# Antibody Fv substitutions against a bacterial blue (type 1) copper domain-containing protein

Target sequence: MPHTLTDDPTKAAKPSDAALPSGAQAWDSGQLNGGQSFSHTFDTPGDYTYFCIPHESLGMVGHITVTP

Starting heavy chain (HC) and light chain (LC), each numbered sequentially: VH: EVQLVESGGGLIQPGGSLRLSCSASEFTLNKGLTTWVRQAPGKGLEWVSIITRFGDISYADSVKGRFSISRDDSRNTLYLQMNSLRAEDTAVYYCARYQYYMSLFSVPELKVIWGQGTMVTVSS VL: QSALTQPPSASGSPGQSVTISCTGTRSDFGDYQLLSWYQQHPGKAPKLIISEASVRASGVPARFSGSKSGNRASLTVSGLQTEDEADYYCSSLDLINDVSVFGTGTKVTVL

This is the structural model for those sequences.
Amino acid sequence: MPHTLTDDPTKAAKPSDAALPSGAQAWDSGQLNGGQSFSHTFDTPGDYTYFCIPHESLGMVGHITVTP
Amino acid sequence: EVQLVESGGGLIQPGGSLRLSCSASEFTLNKGLTTWVRQAPGKGLEWVSIITRFGDISYADSVKGRFSISRDDSRNTLYLQMNSLRAEDTAVYYCARYQYYMSLFSVPELKVIWGQGTMVTVSS
Amino acid sequence: QSALTQPPSASGSPGQSVTISCTGTRSDFGDYQLLSWYQQHPGKAPKLIISEASVRASGVPARFSGSKSGNRASLTVSGLQTEDEADYYCSSLDLINDVSVFGTGTKVTVL
Repeated sequence: MPHTLTDDPTKAAKPSDAALPSGAQAWDSGQLNGGQSFSHTFDTPGDYTYFCIPHESLGMVGHITVTP
Repeated sequence: EVQLVESGGGLIQPGGSLRLSCSASEFTLNKGLTTWVRQAPGKGLEWVSIITRFGDISYADSVKGRFSISRDDSRNTLYLQMNSLRAEDTAVYYCARYQYYMSLFSVPELKVIWGQGTMVTVSS
Repeated sequence: QSALTQPPSASGSPGQSVTISCTGTRSDFGDYQLLSWYQQHPGKAPKLIISEASVRASGVPARFSGSKSGNRASLTVSGLQTEDEADYYCSSLDLINDVSVFGTGTKVTVL
């Protein structure tokens, strides 16, 4: 079953499931299968809310705080 | 403790109505998908209805038009309104909440919380 | 909405392996259908043991394993123990249409 790590408000069914600090660019891992990984460089400090596209209806939403 | 508790079951005549409640403690129902599942005595599990985090609703064909699911987020409670009850609706009714957990520090994990069930008996 | 087909029973002696099949339609086992296995002891609510066909739930022993191919899924209990005597149900949750279906159930007996 596919997963994603997605922080793109245009792709979230609920607005609260995706959030970016001011000035940060949206990101999306695309589909990840078991054993695959995704890396992303956080250049903008702040609070991020991200979700899994296939599992948003099941509440698969994560949060990360990036410090300077 | 994390707990779902069903209530409202009982004995009812065919054609009658009952409203089941499912109250959550120490977690929030609307952070995941919520569902009713029933089990007739000595029989298997049968899915009844779903309401998603988005408010999307679905029913098993056997209950469409007779049953209505709803969720009151302010009361953290799931409901099942059952109308035009039939003998074949006799079952233990469970509620459950599905949530997929995501964290930077662990693999994704599905968790399902089940209630203890409430018995509905439809008999002449 | 047809139930997924499971054998009505399966049995084994302690330490042996038992495999339970779960058969449905192609649409029950796609990429957006969450395939799960539940264990139910008498008088108790079901308990999730496997999700996504093969992912063990937290706290479930490694002797439980699952797989899926085509329109068939399997649950294997290796190193069978007396507490594994229970009813087992597969389930498919369709995340596109928000509908679900359970298997017919399998009673596992430990001899």

All structures and binding outcomes here are computed predictions, and none has been tested by experiment.

## CDR-H2 and the light-chain edge

Round 1 combines HC G32A, R53K and F54Y. HC G32 grazes target S57 and L58, HC R53 forms a salt bridge with target D17, and HC F54 lies against target A13, K14, E56 and S57. Predicted binding after these substitutions is weaker. The complex cannot be placed reliably, so contacts offer no explanation, and the starting design remains the current lead.

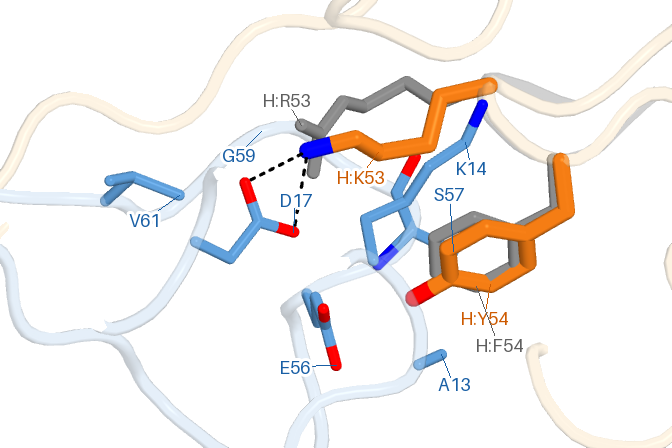
HC R53K and F54Y near target K14, D17 and E56, with old side chains gray, new ones orange and target residues blue. Each close-up shows one of several predicted models, with close polar atoms joined by dashes; the discussion ignores those that don't recur across predictions.

Round 2 tests LC D31L, where the aspartate touches target P2. In the model, the change seems to do essentially nothing, and it is not kept. Leucine makes the same contact, suggesting that charge matters little here.

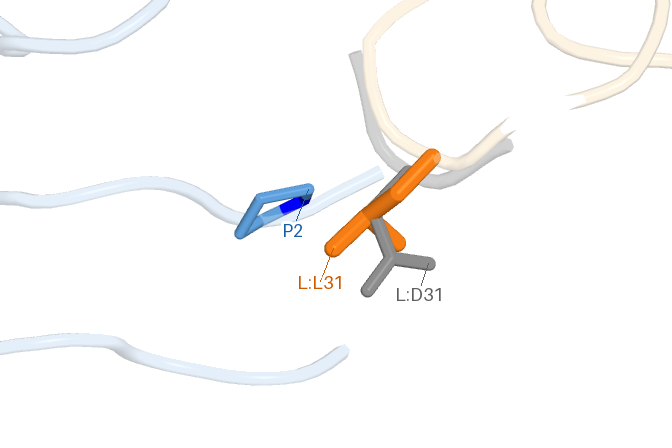
LC D31L beside target P2.

Round 3 makes HC G32Q, HC P108L and LC Y32M. The glycine skims target S57 and L58, the proline meets target M60, and the tyrosine rests on target P54. Predicted binding is reduced, tentatively. LC M32 still reaches P54, but HC L108 has no stable contact and HC Y100 loses its backbone hydrogen bond to target L58. A disturbed CDR-H3 may be responsible.

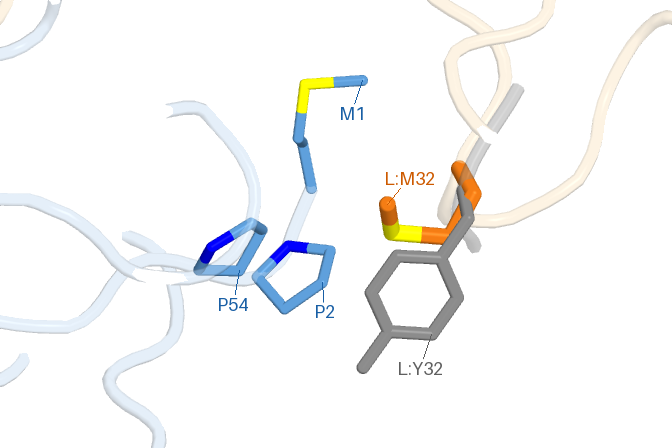
LC Y32M with target M1, P2 and P54.

## CDR-H3 and its neighbors

Round 4 introduces HC G32S, Y100R and L104F with LC L93I. HC Y100 contacts target H3, H55, L58 and M60, HC L104 meets target I64, and HC G32 and LC L93 lie at the fringe of target L58. With these substitutions, the Fv is expected to bind worse. No dependable pose emerges. Replacing a well-packed ring with a charged chain is a plausible cause, though it is not isolated.

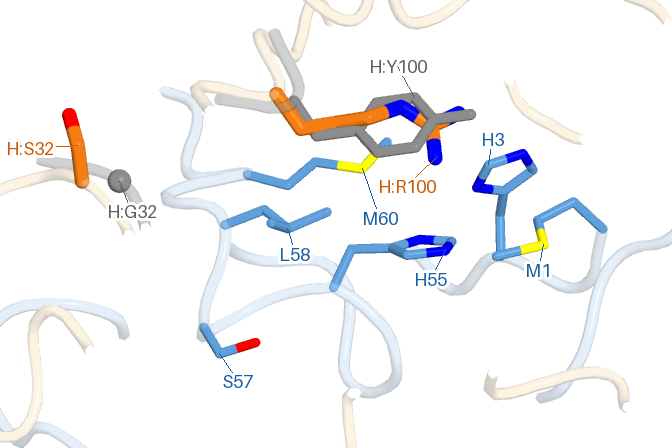
HC Y100R and G32S near target H3, H55, L58 and M60.

Round 5 combines HC K31E, G32I and Q99T with LC E52Y. The original HC residues only brush target L58 and its neighbors, while LC E52 touches target M1 and hydrogen-bonds to target H3. The model suggests that this set leaves affinity lower than before. LC Y52 keeps only M1, and HC Y100 loses target H3, H55 and its backbone bond to L58. New contacts from HC L104 to target L5, W27 and F42 apparently do not compensate.

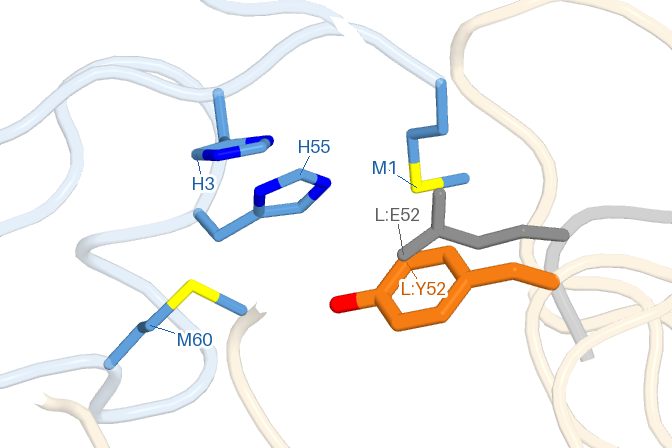
LC E52Y near target M1 and H3.

Round 6 makes HC F54T, M102F and P108N with LC L34I. HC M102 sits among target L5, Y50, F51, C52, M60 and V61. HC F54 covers target A13, K14, E56 and S57, HC P108 touches target M60, and LC L34 touches target M1. Relative to the current lead, the variant improves predicted binding, and all four substitutions are carried forward.

HC F102 keeps the methionine's partners and adds target G62, so a rigid ring may fill this largely hydrophobic patch better. HC T54 retains all its partners but S57, HC N108 meets target H3, and LC I34 only skims M1 and L58. LC Y32 gains a hydrogen bond to target Q31, while LC E52 loses its bond to H3. No single substitution can be credited.

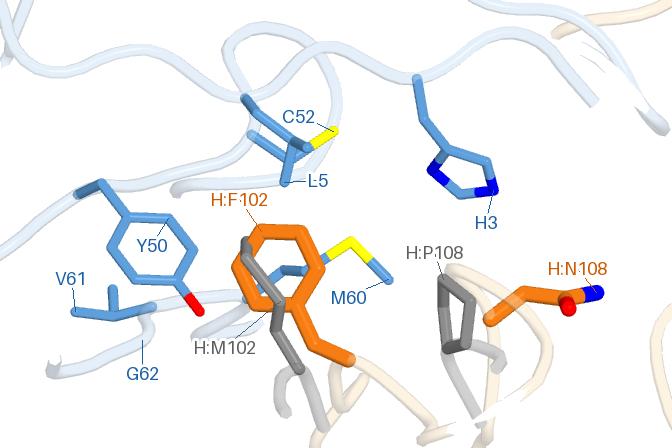
HC M102F and P108N with target H3, L5, Y50, M60 and G62.

Round 7 tests HC L33G, HC N108P and LC Y32G. These residues contact, respectively, target L58, target H3, and target P2, Q31 and P54. Predicted binding afterward is about the same, and the current lead stays. Both glycines give up most or all of their contacts, while HC P108 touches H3 and M60 and HC L104 reaches target L5 and F42. The lost contacts may be dispensable, or the gains may offset them.

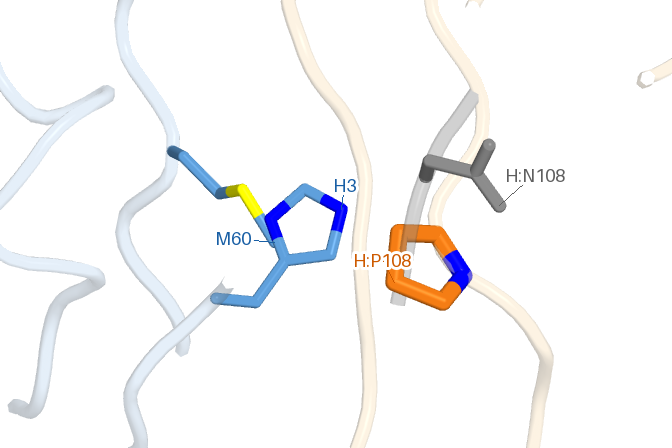
HC N108P beside target H3 and M60.

Round 8 introduces HC G32K, T52R and V107N with LC E52R. HC T52 touches target S57, HC G32 grazes S57 and L58, LC E52 meets target M1, and HC V107 has no lasting contact. The combination seems to hurt predicted binding greatly. No reliable complex forms, although the added bulk and positive charge are possible reasons.

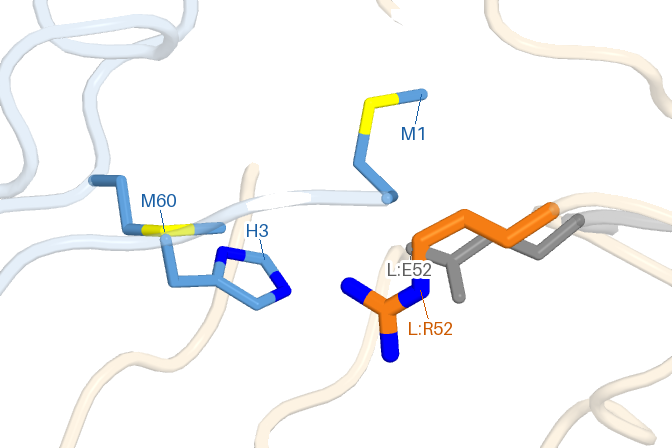
LC E52R near target M1, H3 and M60.

Round 9 combines HC T54A, Y100T and F102I with LC E52W. The two HC rings cover the target surface around L58, M60 and Y50, HC T54 meets target A13, K14 and E56, and LC E52 touches target M1. Predicted binding is, tentatively, much reduced. The pose is uncertain, but smaller branched side chains probably cannot fill the space of both rings.

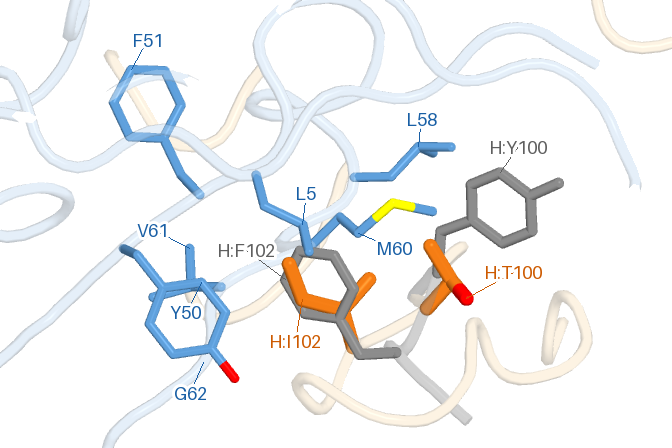
HC F102I and Y100T with target L5, Y50, L58 and M60.

## Around target L58

Round 10 tests LC L93D, at a leucine that rests against target L58. If this substitution is made, the Fv is expected to bind worse. The aspartate makes no persistent contact. Because the change stands alone, it supports a need for nonpolar packing here, where a carboxylate would probably be costly to shield from water.

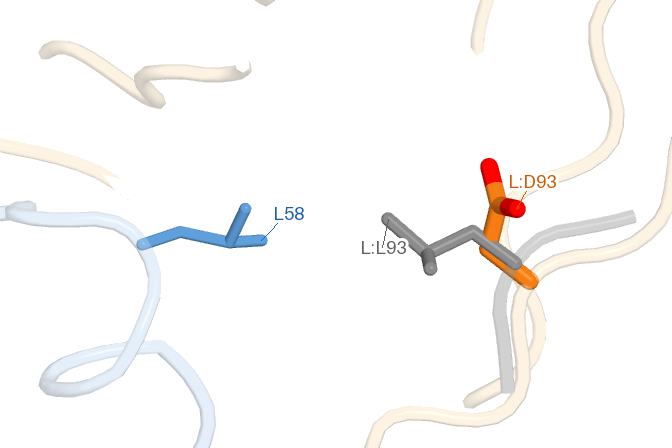
LC L93D beside target L58.

Round 11 makes HC L33Y, HC N108D and LC Y32W, replacing contacts with target L58, with H3, and with P2, Q31 and P54, respectively. The model suggests that affinity ends up far lower than before. It settles on no trustworthy arrangement, so crowding by the larger rings cannot be distinguished from an effect of the new charge.

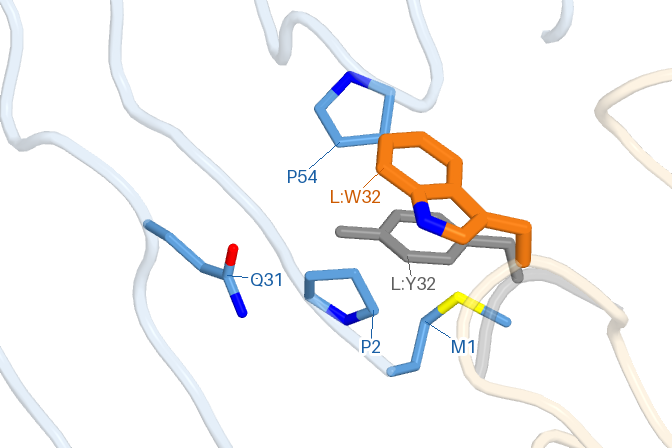
LC Y32W near target P2, Q31 and P54.

Round 12 tests HC Y98L, where the tyrosine only just reaches target L58. The variant does essentially nothing to predicted binding and is not retained. Leucine makes the same marginal contact, so the ring appears unnecessary.

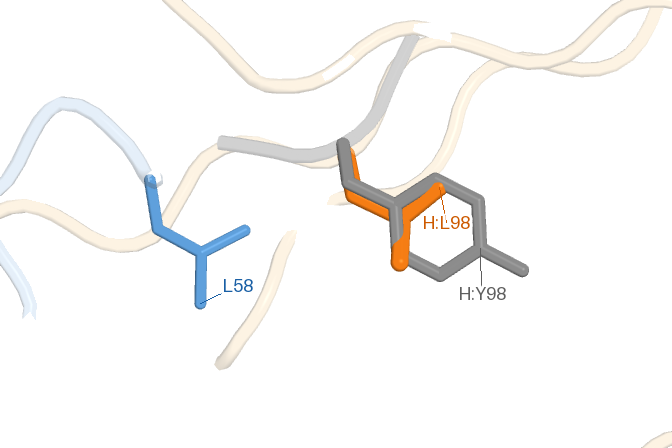
HC Y98L near target L58.

## CDR-H2 at target K14 and D17

Round 13 tests HC R53Y. The arginine forms a salt bridge with target D17 and hydrogen-bonds to the backbones of E56 and S57, but also lies near the like charge of target K14. Predicted binding after the substitution is stronger, and the variant becomes the current lead. Tyrosine hydrogen-bonds to D17, keeps the S57 backbone bond and lies against K14, E56, S57, G59 and V61. It probably helps by removing repulsion and broadening the packing while still engaging D17.

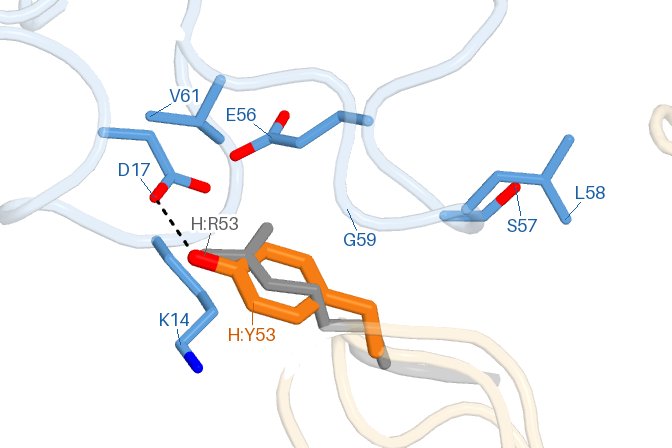
HC R53Y with target K14, D17, E56 and V61.

Round 14 combines HC L33D and T54E with LC E52M and L95P. Both leucines contact target L58, the threonine meets target A13, K14 and E56, and the glutamate touches target M1. In the model, the set seems to hurt badly. Without a credible pose the cause is open, though carboxylates beside nonpolar L58 and acidic E56 could both be unfavorable.

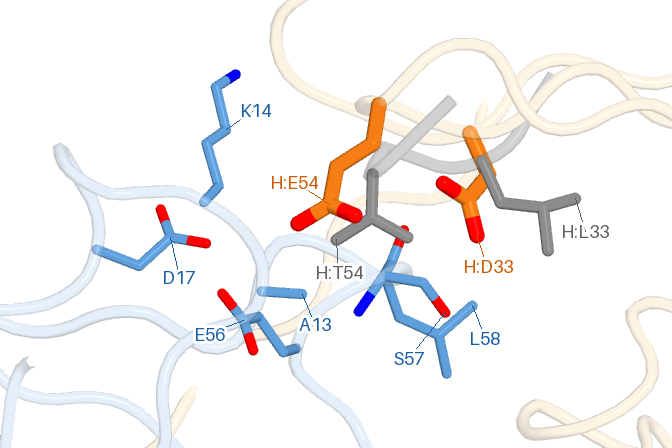
HC T54E and L33D near target K14, E56 and L58.

Round 15 makes HC Y53R, T54N and N108P. HC Y53 bonds to target D17, HC T54 touches target A13, K14 and E56, and HC N108 has no consistent contact in the current lead. Predicted binding is sharply reduced, tentatively. Arginine restores the salt bridge but loses target V61, HC N54 touches only target S57, and HC F102 loses target G62. HC P108 meets target H3 and M60 as in round 7, which points toward the CDR-H2 changes as the likelier cause.

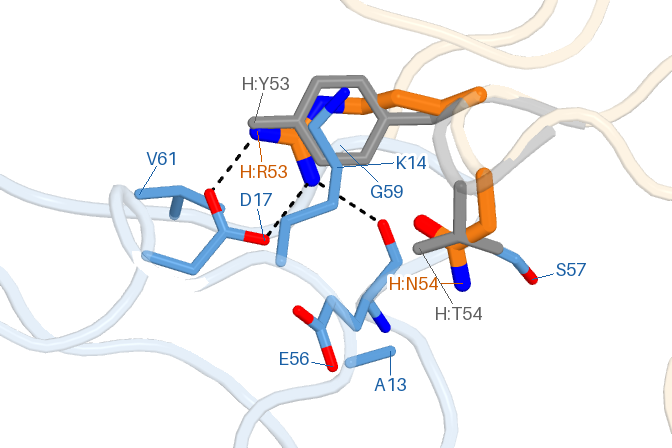
HC Y53R and T54N near target A13, K14, D17 and S57.

## Loop positions beside the interface

Round 16 introduces HC T34S, HC V107E and LC N97P, at positions with no sustained target contact. With these substitutions, the Fv is expected to bind better, and all three join the current lead. The new residues also stay clear of the target, although LC I34 now rests against target M1. Contacts do little to explain the gain, which may come from altered loop shape.

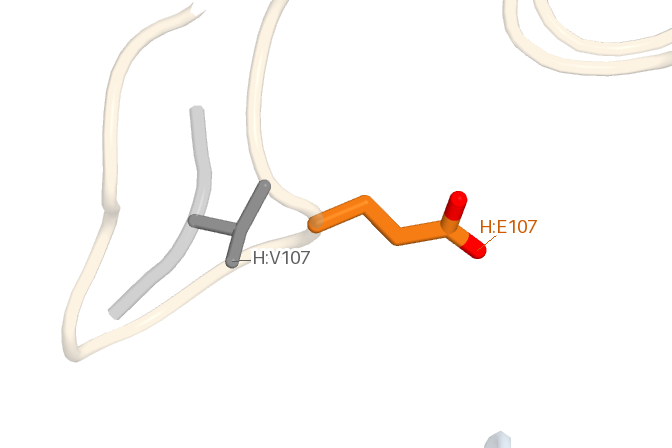
HC V107E, with the previous binder laid onto the new pose and no target residue close enough to draw.

## The patch around target Y50 and M60

Round 17 combines HC G32Y, Y53Q, Q99K and F102S. HC G32 and Q99 skim target L58 and G59, HC Y53 bonds to target D17, and HC F102 fills the patch around target Y50 and M60. The model suggests that affinity falls far below that of the current lead. HC Q53 hydrogen-bonds to K14, D17, E56 and S57, but HC S102 keeps only M60, and HC Y100 loses its backbone bond to L58. The polar contacts seem unable to replace the lost aromatic packing.

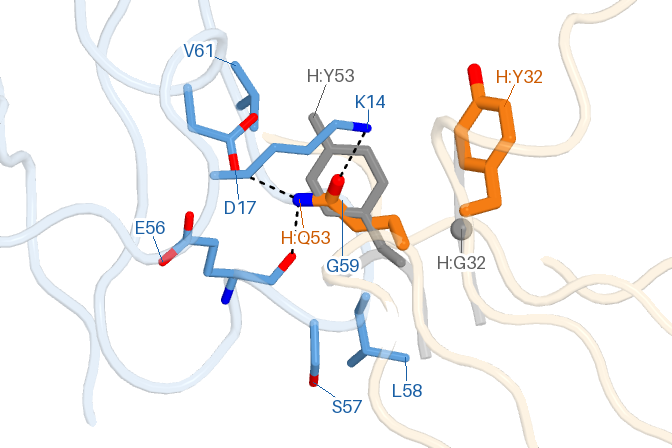
HC Y53Q and G32Y with target K14, D17, E56 and L58.

Round 18 makes HC L33P, HC F102A and LC I34Y, whose original residues contact target L58, the Y50 patch and M1, respectively. Relative to the current lead, the variant greatly reduces predicted binding. HC P33 keeps L58 and LC Y34 hydrogen-bonds to target H3. However, HC A102 loses target L5, F51, C52 and G62, and HC Y53 loses packing against target E56, S57 and V61. An underfilled patch is a likely contributor.

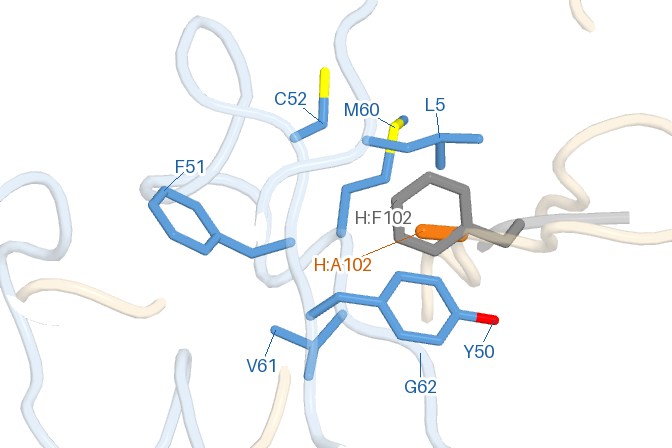
HC F102A with target L5, Y50, F51, C52 and G62.

## The assembled interface

The best design is the round 16 variant, which has a confidently modelled interface and is predicted to bind far better than the start. It carries HC T34S, R53Y, F54T, M102F, V107E and P108N, with LC L34I and N97P.

Final sequence: VH: EVQLVESGGGLIQPGGSLRLSCSASEFTLNKGLSTWVRQAPGKGLEWVSIITYTGDISYADSVKGRFSISRDDSRNTLYLQMNSLRAEDTAVYYCARYQYYFSLFSENELKVIWGQGTMVTVSS VL: QSALTQPPSASGSPGQSVTISCTGTRSDFGDYQILSWYQQHPGKAPKLIISEASVRASGVPARFSGSKSGNRASLTVSGLQTEDEADYYCSSLDLIPDVSVFGTGTKVTVL

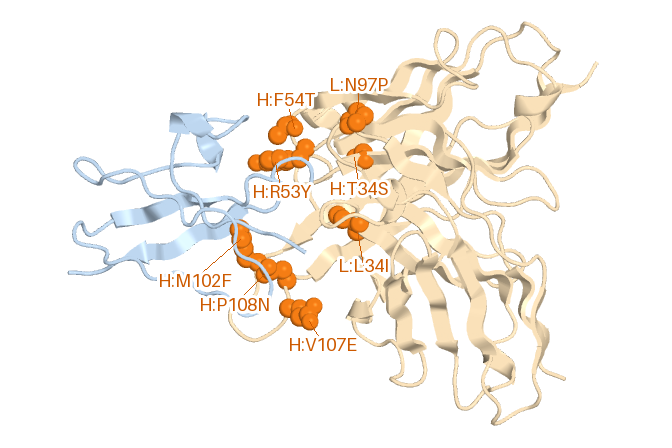
The whole final complex, with the target pale blue, the binder pale orange and side chains that differ from the start shown as orange spheres.

The predictions favor an interface carried by three HC aromatic residues. Y53 supplies a neutral ring beside target K14 and a hydrogen bond to D17. Y100 covers target H3, H55, L58 and M60 and bonds to the L58 backbone. F102 fills the patch formed by target L5, Y50 to C52 and M60 to G62. Of these, only position 53 is tested alone. Leucines at HC 33, LC 93 and LC 95 give target L58 nonpolar neighbors, while HC T54 meets target A13 and E56, and HC N108 hydrogen-bonds to target H3. LC 31 and HC 98 each tolerate leucine.

The predictions disfavor positive charge at HC 53, acidic side chains beside target L58, and small residues at HC 100 or 102. They also favor keeping HC G32 and LC E52, since every variant that replaces either fares worse, although always alongside other substitutions.